# Designing a minibinder against 2-C-methyl-D-erythritol 2,4-cyclodiphosphate synthase

How does a small protein hold on to a surface that mixes exposed backbone, greasy side chains and charges? Each polar group it covers gives up water and needs a new partner, and each nonpolar patch needs a matching shape. That is the problem on our target, 2-C-methyl-D-erythritol 2,4-cyclodiphosphate synthase from rosids. Every structure here, and every gain, loss or tie, is estimated by computation rather than measured.

Here is the target: MGFDLHRLEPGYPLIIGGINIPHERGCEAHSDGDVLLHCVVDALLGALGLPDIGQIFPDSDPKWKGAPSSVFIKEAVRLMHEAGYDIGNLDATLILQRPKLSPHKEVIRDNLCQLLGADPSVINLKAKTHEKVDSLGENRSIAAHTVVLLMKK

And here is our 81-residue starting binder: GEMILSPQFKDGRLNVSLRPEYREKDRGPLIRLSRELADRIDEIDDENLGASDDEIFALVRPAVEEYKAAVRRVLEESANQ

Predicted complex (target, then binder):
């Protein structure tokens, strides 16, 4: 199972969509642990036919080593525009049991739109729990889904 | 290169990506299809709480194929108009 990089542990910050959310657990990661931004970056790279986030932004390159996820998303957006595409639709779903995301969704969505340079009408952010089932429902992990449609300009 | 699909089920992330060659009149229908897929993936996940990533991927894959087929139909119908 690939949940080890998205495990929620005490003593780590919870950063989602570039927004620090107060909580007793956060992602255990060398990066900022921002599952939402990583998922969005991978979706954009996939739509462009490019390697995943770890291959195109390797830690071995000083340009990318230690960079916050906002750097990766801005570069993915630059590559998208260079290829002649805009976002036609982006749907992202966060799966997180605690804390409740509803108070934070608007700020997260707004920041995501700013990072993407995208009109809010094409960005849909949803949040849900796993109803206290499994590691997601037991607040021991966080997950994200992204569906992206790129449209030629 | 009519369509790129990159489903990724790794490290708590699922991605489905598409970039069709399209006409402007197809924009609305294509956007609706991508939103329907996103909703369908959420439904699959809700119906299968506790399932492994592999099990979820196996259920999502046919939904993605249906999505691709629906996109193809929109583009074919547009080309005939």
């Amino acid at each position: 199972m690939g949940f080890d990089l998205h495990r929620l542990e005490p003593g780590y910050p919870l950063i989602i969509g570039g927004i620090n959310i107060p909580h007793e657990r956060g992602c255990e990661a060398h990066s900022d642990g921002d599952v939402l931004l990583h998922c969005v970056v991978d979706a954009l790279l996939g739509a462009l036919g490019l390697p995943d986030i770890g291959q195109i932004f390797p830690d071995s390159d000083p340009k990318w080593k230690g960079a916050p996820s906002s750097v990766f998303i801005k570069e993915a957006v630059r590559l998208m525009h260079e290829a002649g595409y805009d976002i036609g639709n982006l749907d992202a779903t966060l799966i997180l049991q605690r804390p409740k995301l509803s108070p934070h969704k608007e700020v997260i969505r707004d920041n995501l739109c700013q990072l993407l340079g995208a009109d809010p009408s094409v960005i849909n952010l949803k949040a849900k729990t796993h109803e206290k089932v499994d590691s997601l429902g037991e607040n021991r992990s966080i997950a994200a889904h992204t569906v992206v449609l790129l449209m030629k300009k | 290169g009519e369509m790129i699909l990159s489903p990724q089920f790794k490290d708590g992330r699922l991605n489905v990506s598409l970039r069709p060659e399209y006409r402007e009149k197809d924009r609305g229908p294509l956007i609706r299809l991508s939103r329907e897929l996103a909703d369908r993936i959420d439904e699959i996940d809700d119906e299968n709480l506790g399932a492994s990533d592999d099990e979820i991927f196996a259920l999502v894959r046919p939904a993605v194929e249906e999505y691709k087929a629906a996109v193809r139909r929109v583009l074919e119908e547009s080309a005939n108009q």

The binder's second strand pairs with the target strand running from Ala144 to Leu150, and its first helix lies across the target's sheet. We compare each design with the best so far, the incumbent.

1. We begin with R19Y, on the second strand. Binder Arg19 touches target Ala47, Leu48 and Tyr85, hydrogen-bonding to the Ala47 backbone. Predicted binding is reduced. The tyrosine only grazes target Tyr85 and Leu150, and the binder shifts, perhaps because a rigid ring cannot follow arginine's path.

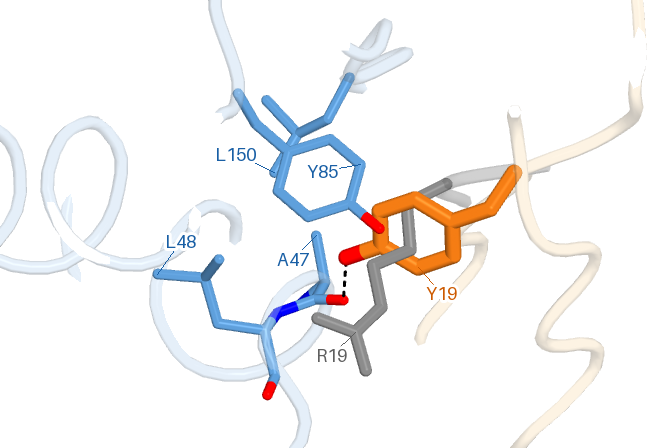
R19Y near target Ala47, Leu48, Tyr85 and Leu150, with the old side chain gray, the new one orange and target residues blue. Here and below, any dashes link polar atoms that lie close in one sampled model; the description keeps to bonds found in a majority of the models.

2. Next come I4L and Q8K, on the first strand. Binder Ile4 rests on target Ala47, while Gln8 brushes target Asp42. Predicted binding is essentially unchanged, and the incumbent stays. Leucine skims the target around Ala47 and lysine finds no lasting partner, suggesting that this edge has some latitude.

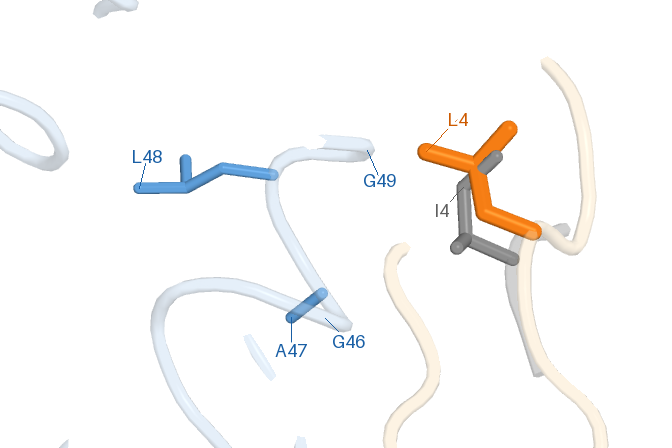
I4L beside target Gly46, Ala47, Leu48 and Gly49.

3. L49R changes the loop after the first helix, where binder Leu49 lies against target His130, Glu131 and Val133. This design comes out ahead in the prediction and becomes the incumbent. Arginine keeps those contacts and adds a salt bridge to Glu131, plausibly because its stem can stand in for leucine while its tip supplies charge.

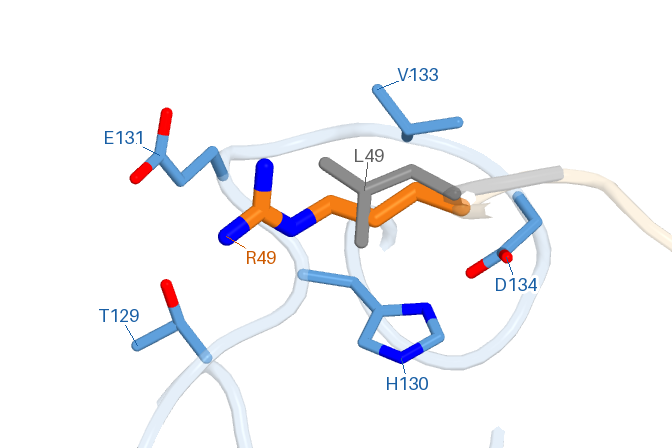
L49R with target Thr129, His130, Glu131, Val133 and Asp134.

4. Now we pair D11E with S17D. Binder Asp11 makes a backbone hydrogen bond with target His6, and Ser17 bonds to the backbone of target Ala43 and Ala47. The pair is expected to hurt. Neither new residue holds a contact, and the binder moves. A carboxylate would suit backbone carbonyls poorly, though either mutation could be responsible.

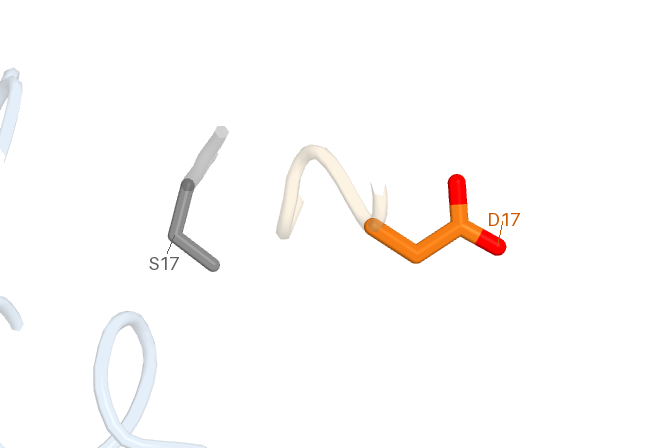
S17D, with the old binder overlaid on the new pose and no target residue near enough to draw.

5. With S6D we return to the first strand, where binder Ser6 sits against target Gly46. The result is a poorer predicted binder. Aspartate loses that contact, although binder Lys10 gains a salt bridge to target Asp52. A charge may be hard to accommodate so close to the target helix.

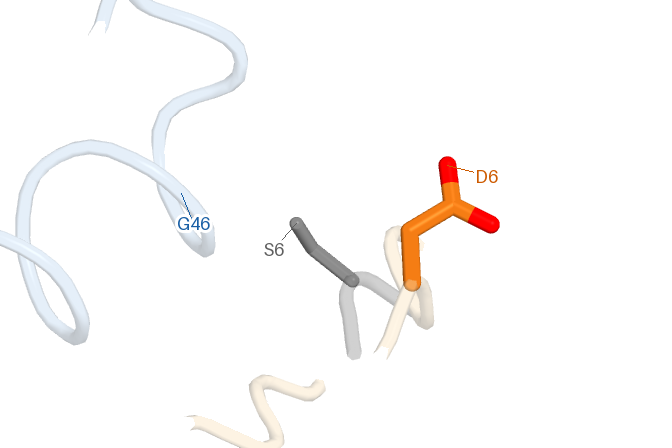
S6D beside target Gly46.

6. Consider L14F. Binder Leu14 touches target His145 and pairs its backbone with target Ala144 and Thr146. The mutation is predicted to destabilize the complex. Phenylalanine keeps His145 and Thr146 but loses the Ala144 bond, so the ring may be prying at the strand pairing.

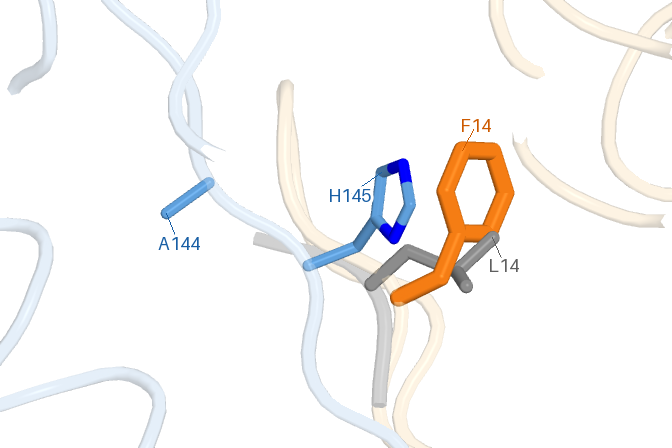
L14F with target Ala144 and His145.

7. L30Y sits in the first helix, where binder Leu30 leans on target Met151. Predicted binding is greatly reduced. Tyrosine still reaches Met151, while binder Leu37 loses target Val147. The larger ring may disturb the helix, but the contacts do not explain so large a drop.

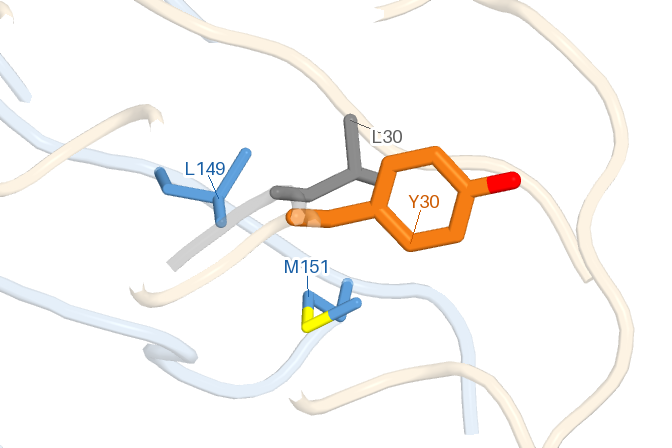
L30Y near target Leu149 and Met151.

8. Y22F removes a single hydroxyl. Binder Tyr22, in a loop, lies against target Met151 and Lys152 and hydrogen-bonds to the Lys152 backbone. The design falls behind in the prediction. Phenylalanine keeps only Met151, suggesting that the hydroxyl secures the ring at the target's chain end.

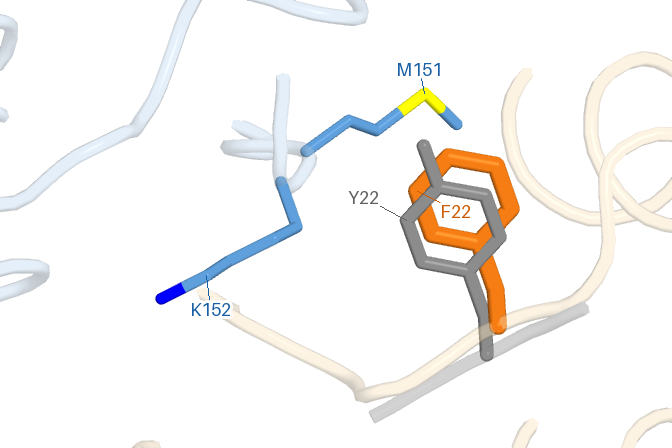
Y22F with target Met151 and Lys152.

9. Here we combine N15S and R72E. Binder Asn15, on the second strand, touches target Asp42, Ala43 and Thr146; Arg72, in the second helix, has no lasting target contact. Predicted binding is improved, and both mutations enter the incumbent. Serine touches just Ala43, while binder Gln8 bonds to the target Asp42 backbone and Lys10 pairs with target Asp52. A smaller residue may let the strands settle, but we cannot separate that from the distant charge reversal.

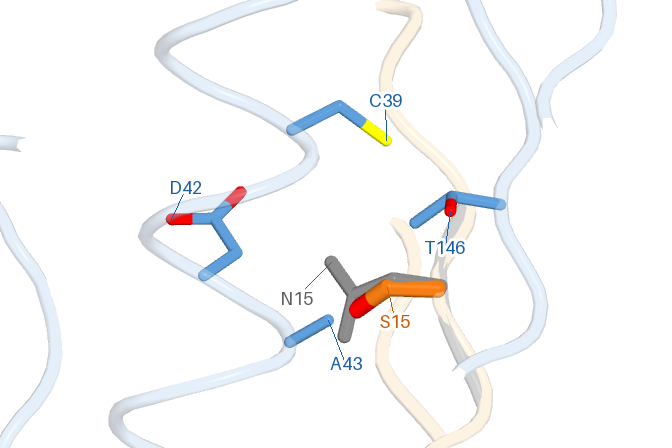
N15S among target Cys39, Asp42, Ala43 and Thr146.

10. R49L restores the original leucine where binder Arg49 touches target His130, Glu131 and Val133 and forms its salt bridge. The prediction is about level, so the incumbent keeps arginine. Leucine retains all three neighbors without the bridge. Arginine's earlier advantage therefore seems to depend on the rest of the binder.

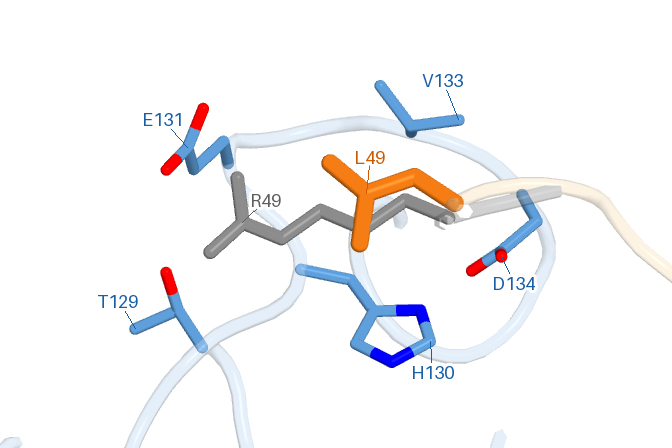
R49L with target Thr129, His130, Glu131, Val133 and Asp134.

11. Take Q8H with G12A. Binder Gln8 bonds to the target Asp42 backbone, and Gly12, in the turn between strands, pairs with target Ala144. This is a much poorer predicted binder. Both contacts disappear. Glycine allows backbone angles that alanine resists, which may matter here, though histidine could share the blame.

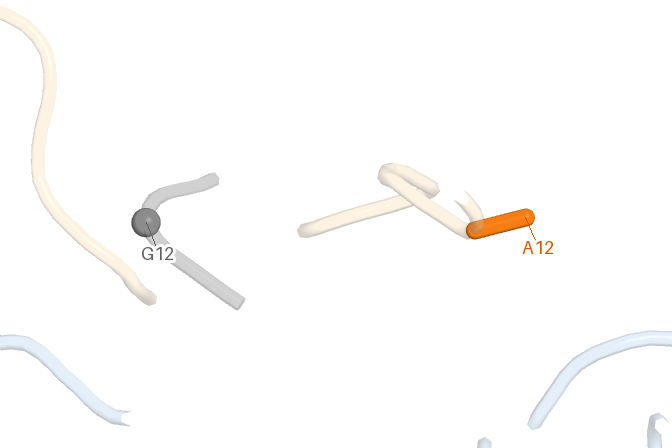
G12A, with the old binder superposed on the new pose and no target residue within drawing range.

12. R13A and L18V shorten two second-strand residues. Binder Arg13 touches target His6, Val35, His38 and Cys39 and forms a salt bridge with target Asp42; Leu18 covers target Leu149 and pairs with Val148 and Leu150. Predicted binding drops sharply. Alanine reaches only Cys39, and valine keeps Leu149 without the backbone bonds. Either loss could be costly.

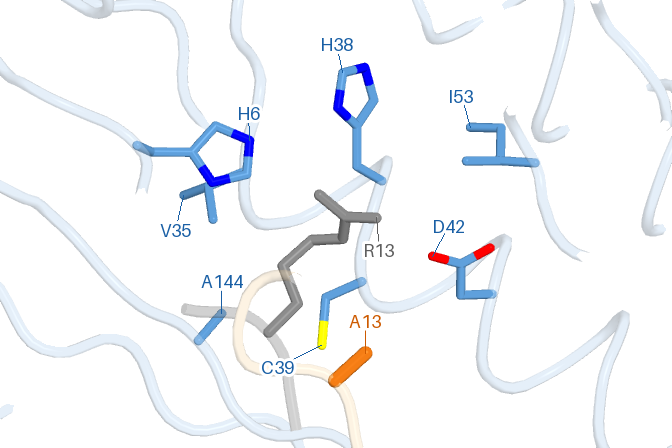
R13A among target His6, Val35, His38, Cys39, Asp42, Ile53 and Ala144.

13. Next are S15R and Y22I. Binder Ser15 touches target Ala43, and Tyr22 holds target Met151 and Lys152. The design lands far behind in the prediction. The binder shifts, arginine meets target Asp52, and isoleucine keeps only Met151. Crowding at position 15 may compound the loss of the tyrosine's hydrogen bond.

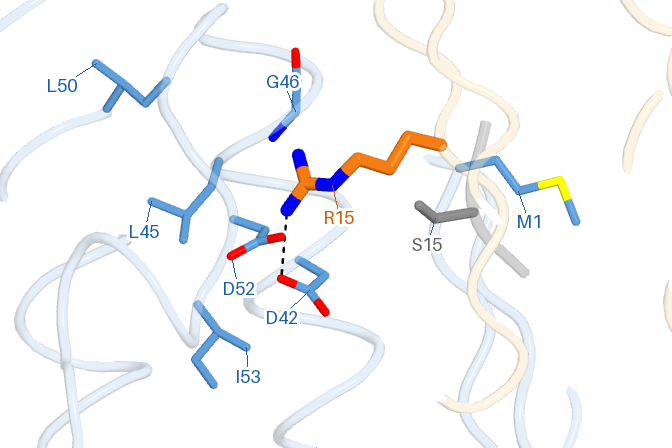
S15R near target Met1, Asp42, Leu45, Gly46, Leu50, Asp52 and Ile53, with the old binder overlaid on the new pose.

14. V16Q changes the middle of the second strand, where binder Val16 pairs its backbone with target Thr146 and Val148. It is predicted to destabilize the complex severely. Glutamine makes no lasting contact, and the binder repositions. Valine's branched, nonpolar side chain favors strands, so it probably supports the pairing.

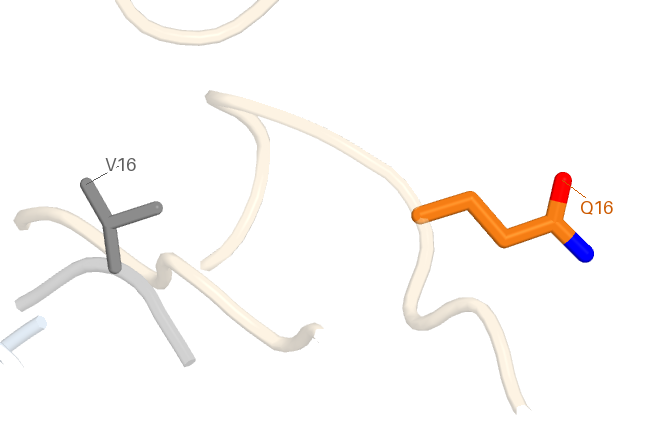
V16Q, with the old binder overlaid on the new pose and no target residue close enough to show.

15. Now take K10Q and R19P. Binder Lys10 forms a salt bridge with target Asp52, and Arg19 touches target Ala47, Tyr85 and Leu150. Together they are expected to hurt badly. Both positions lose contact as the binder moves. Proline may distort the strand's end, and glutamine lacks the charge, but their effects are not separated.

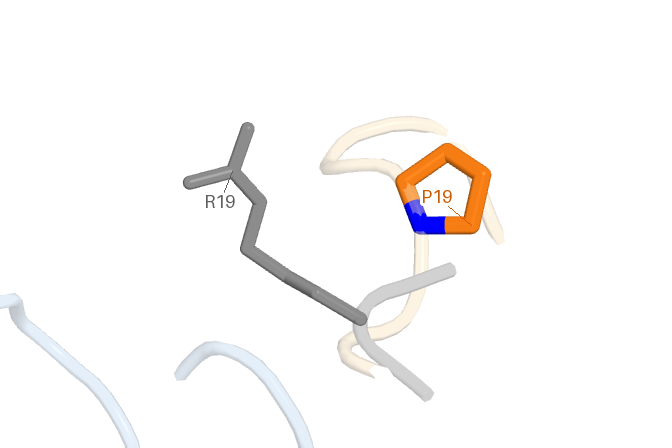
R19P, with the old binder laid over the new pose and no target residue near enough to appear.

16. We turn to L18P and D42I. Binder Leu18 pairs with target Val148 and Leu150, while binder Asp42, in the first helix, bonds to target Thr93, Lys126 and Lys128. Predicted binding is much reduced. The binder shifts, proline merely grazes target Tyr85, and isoleucine touches Thr93 and Lys128 without polar bonds. Proline lacks a backbone NH and isoleucine a charge, so both may contribute.

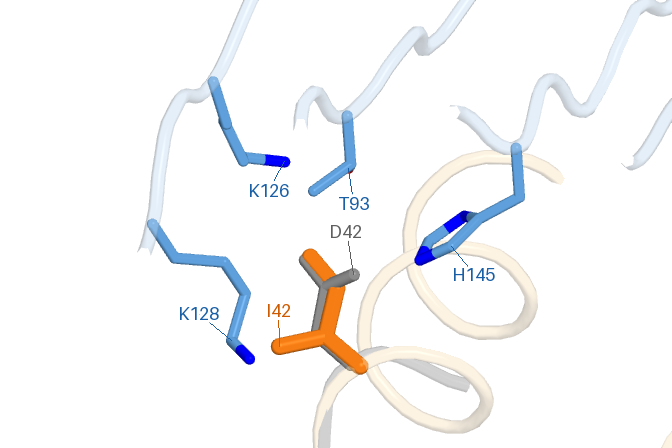
D42I with target Thr93, Lys126, Lys128 and His145.

17. G12V comes with S17Q. Binder Gly12 pairs with target Ala144, and Ser17 nestles against target Ala43, Ala47 and Val148. The result is a far poorer predicted binder. Valine meets target His145 and pairs with Thr146 instead, while glutamine only brushes Ala47. Added bulk at either position may push the strand out of register.

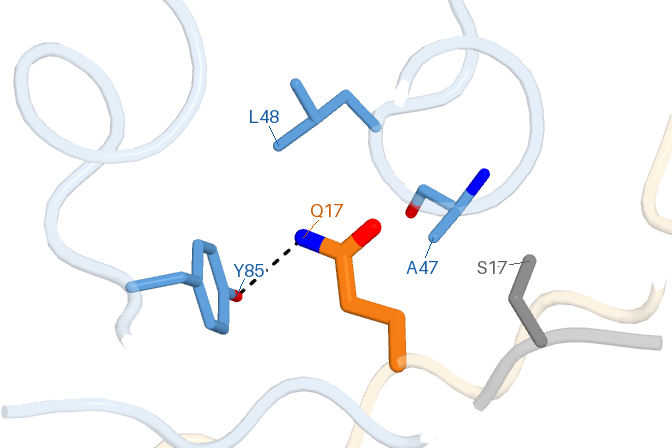
S17Q near target Ala47, Leu48 and Tyr85, with the old binder superposed on the new pose.

18. Consider Q8R and I31A. Binder Gln8 bonds to the target Asp42 backbone, and Ile31, in the first helix, rests on target Asn89. The design comes out behind in the prediction. Arginine bonds to the backbone of both target Asp42 and Leu50, but alanine barely reaches the sheet. Lost helix packing may outweigh the extra bond, though neither mutation is tested alone.

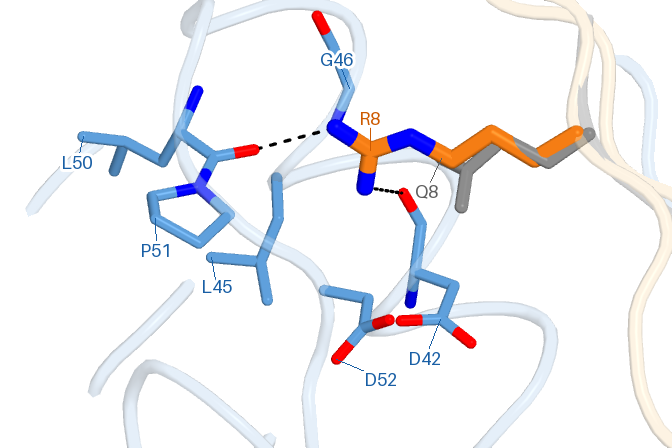
Q8R with target Asp42, Leu45, Gly46, Leu50, Pro51 and Asp52.

19. R27Y changes the first helix where binder Arg27 lies against target Met151. Predicted binding is sharply reduced. No reliable arrangement of the complex emerges, so we have no new contacts with which to explain it.

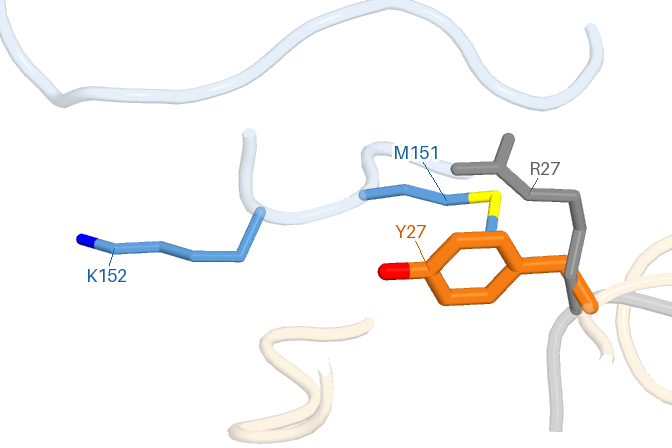
R27Y near target Met151 and Lys152.

The best design overall is design 9, carrying L49R, N15S and R72E. It is a far better predicted binder than the start, with a confidently modelled interface.

Here is its sequence: GEMILSPQFKDGRLSVSLRPEYREKDRGPLIRLSRELADRIDEIDDENRGASDDEIFALVRPAVEEYKAAVERVLEESANQ

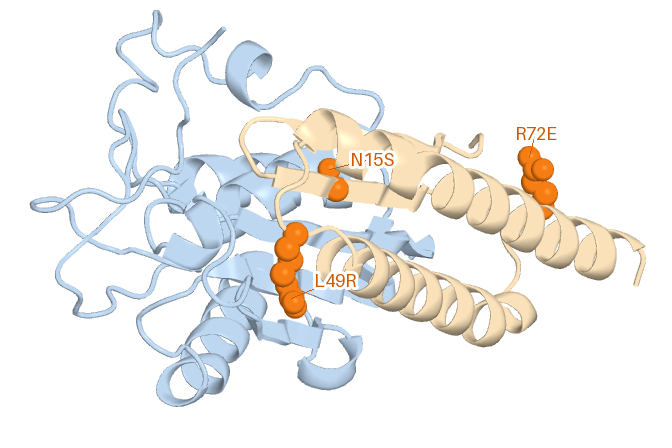
The final complex, with the target pale blue, the binder pale orange and side chains that differ from the start as orange spheres.

So what does this target want? The predictions favor an intact strand pairing, with binder Gly12, Leu14, Val16 and Leu18 along target Ala144 to Leu150. Facing the target helix, they favor small serines at binder positions 6, 15 and 17, and long arginines at 13 and 19. Some of these preferences rest on paired mutations, so they are tentative.

Across the target sheet, the favored binder keeps nonpolar Leu30 and Ile31, and offers acidic Asp39, Asp42, Asp45 and Asp46 to target Lys126 and Lys128. At the target's chain end it keeps Arg27 and the hydroxyl of Tyr22. Binder position 49 accepts arginine or leucine in this final setting.

The predictions argue against aromatic replacements at binder positions 14, 19, 27 and 30, acids facing target Gly46 and Ala47, and proline or extra bulk along the paired strand.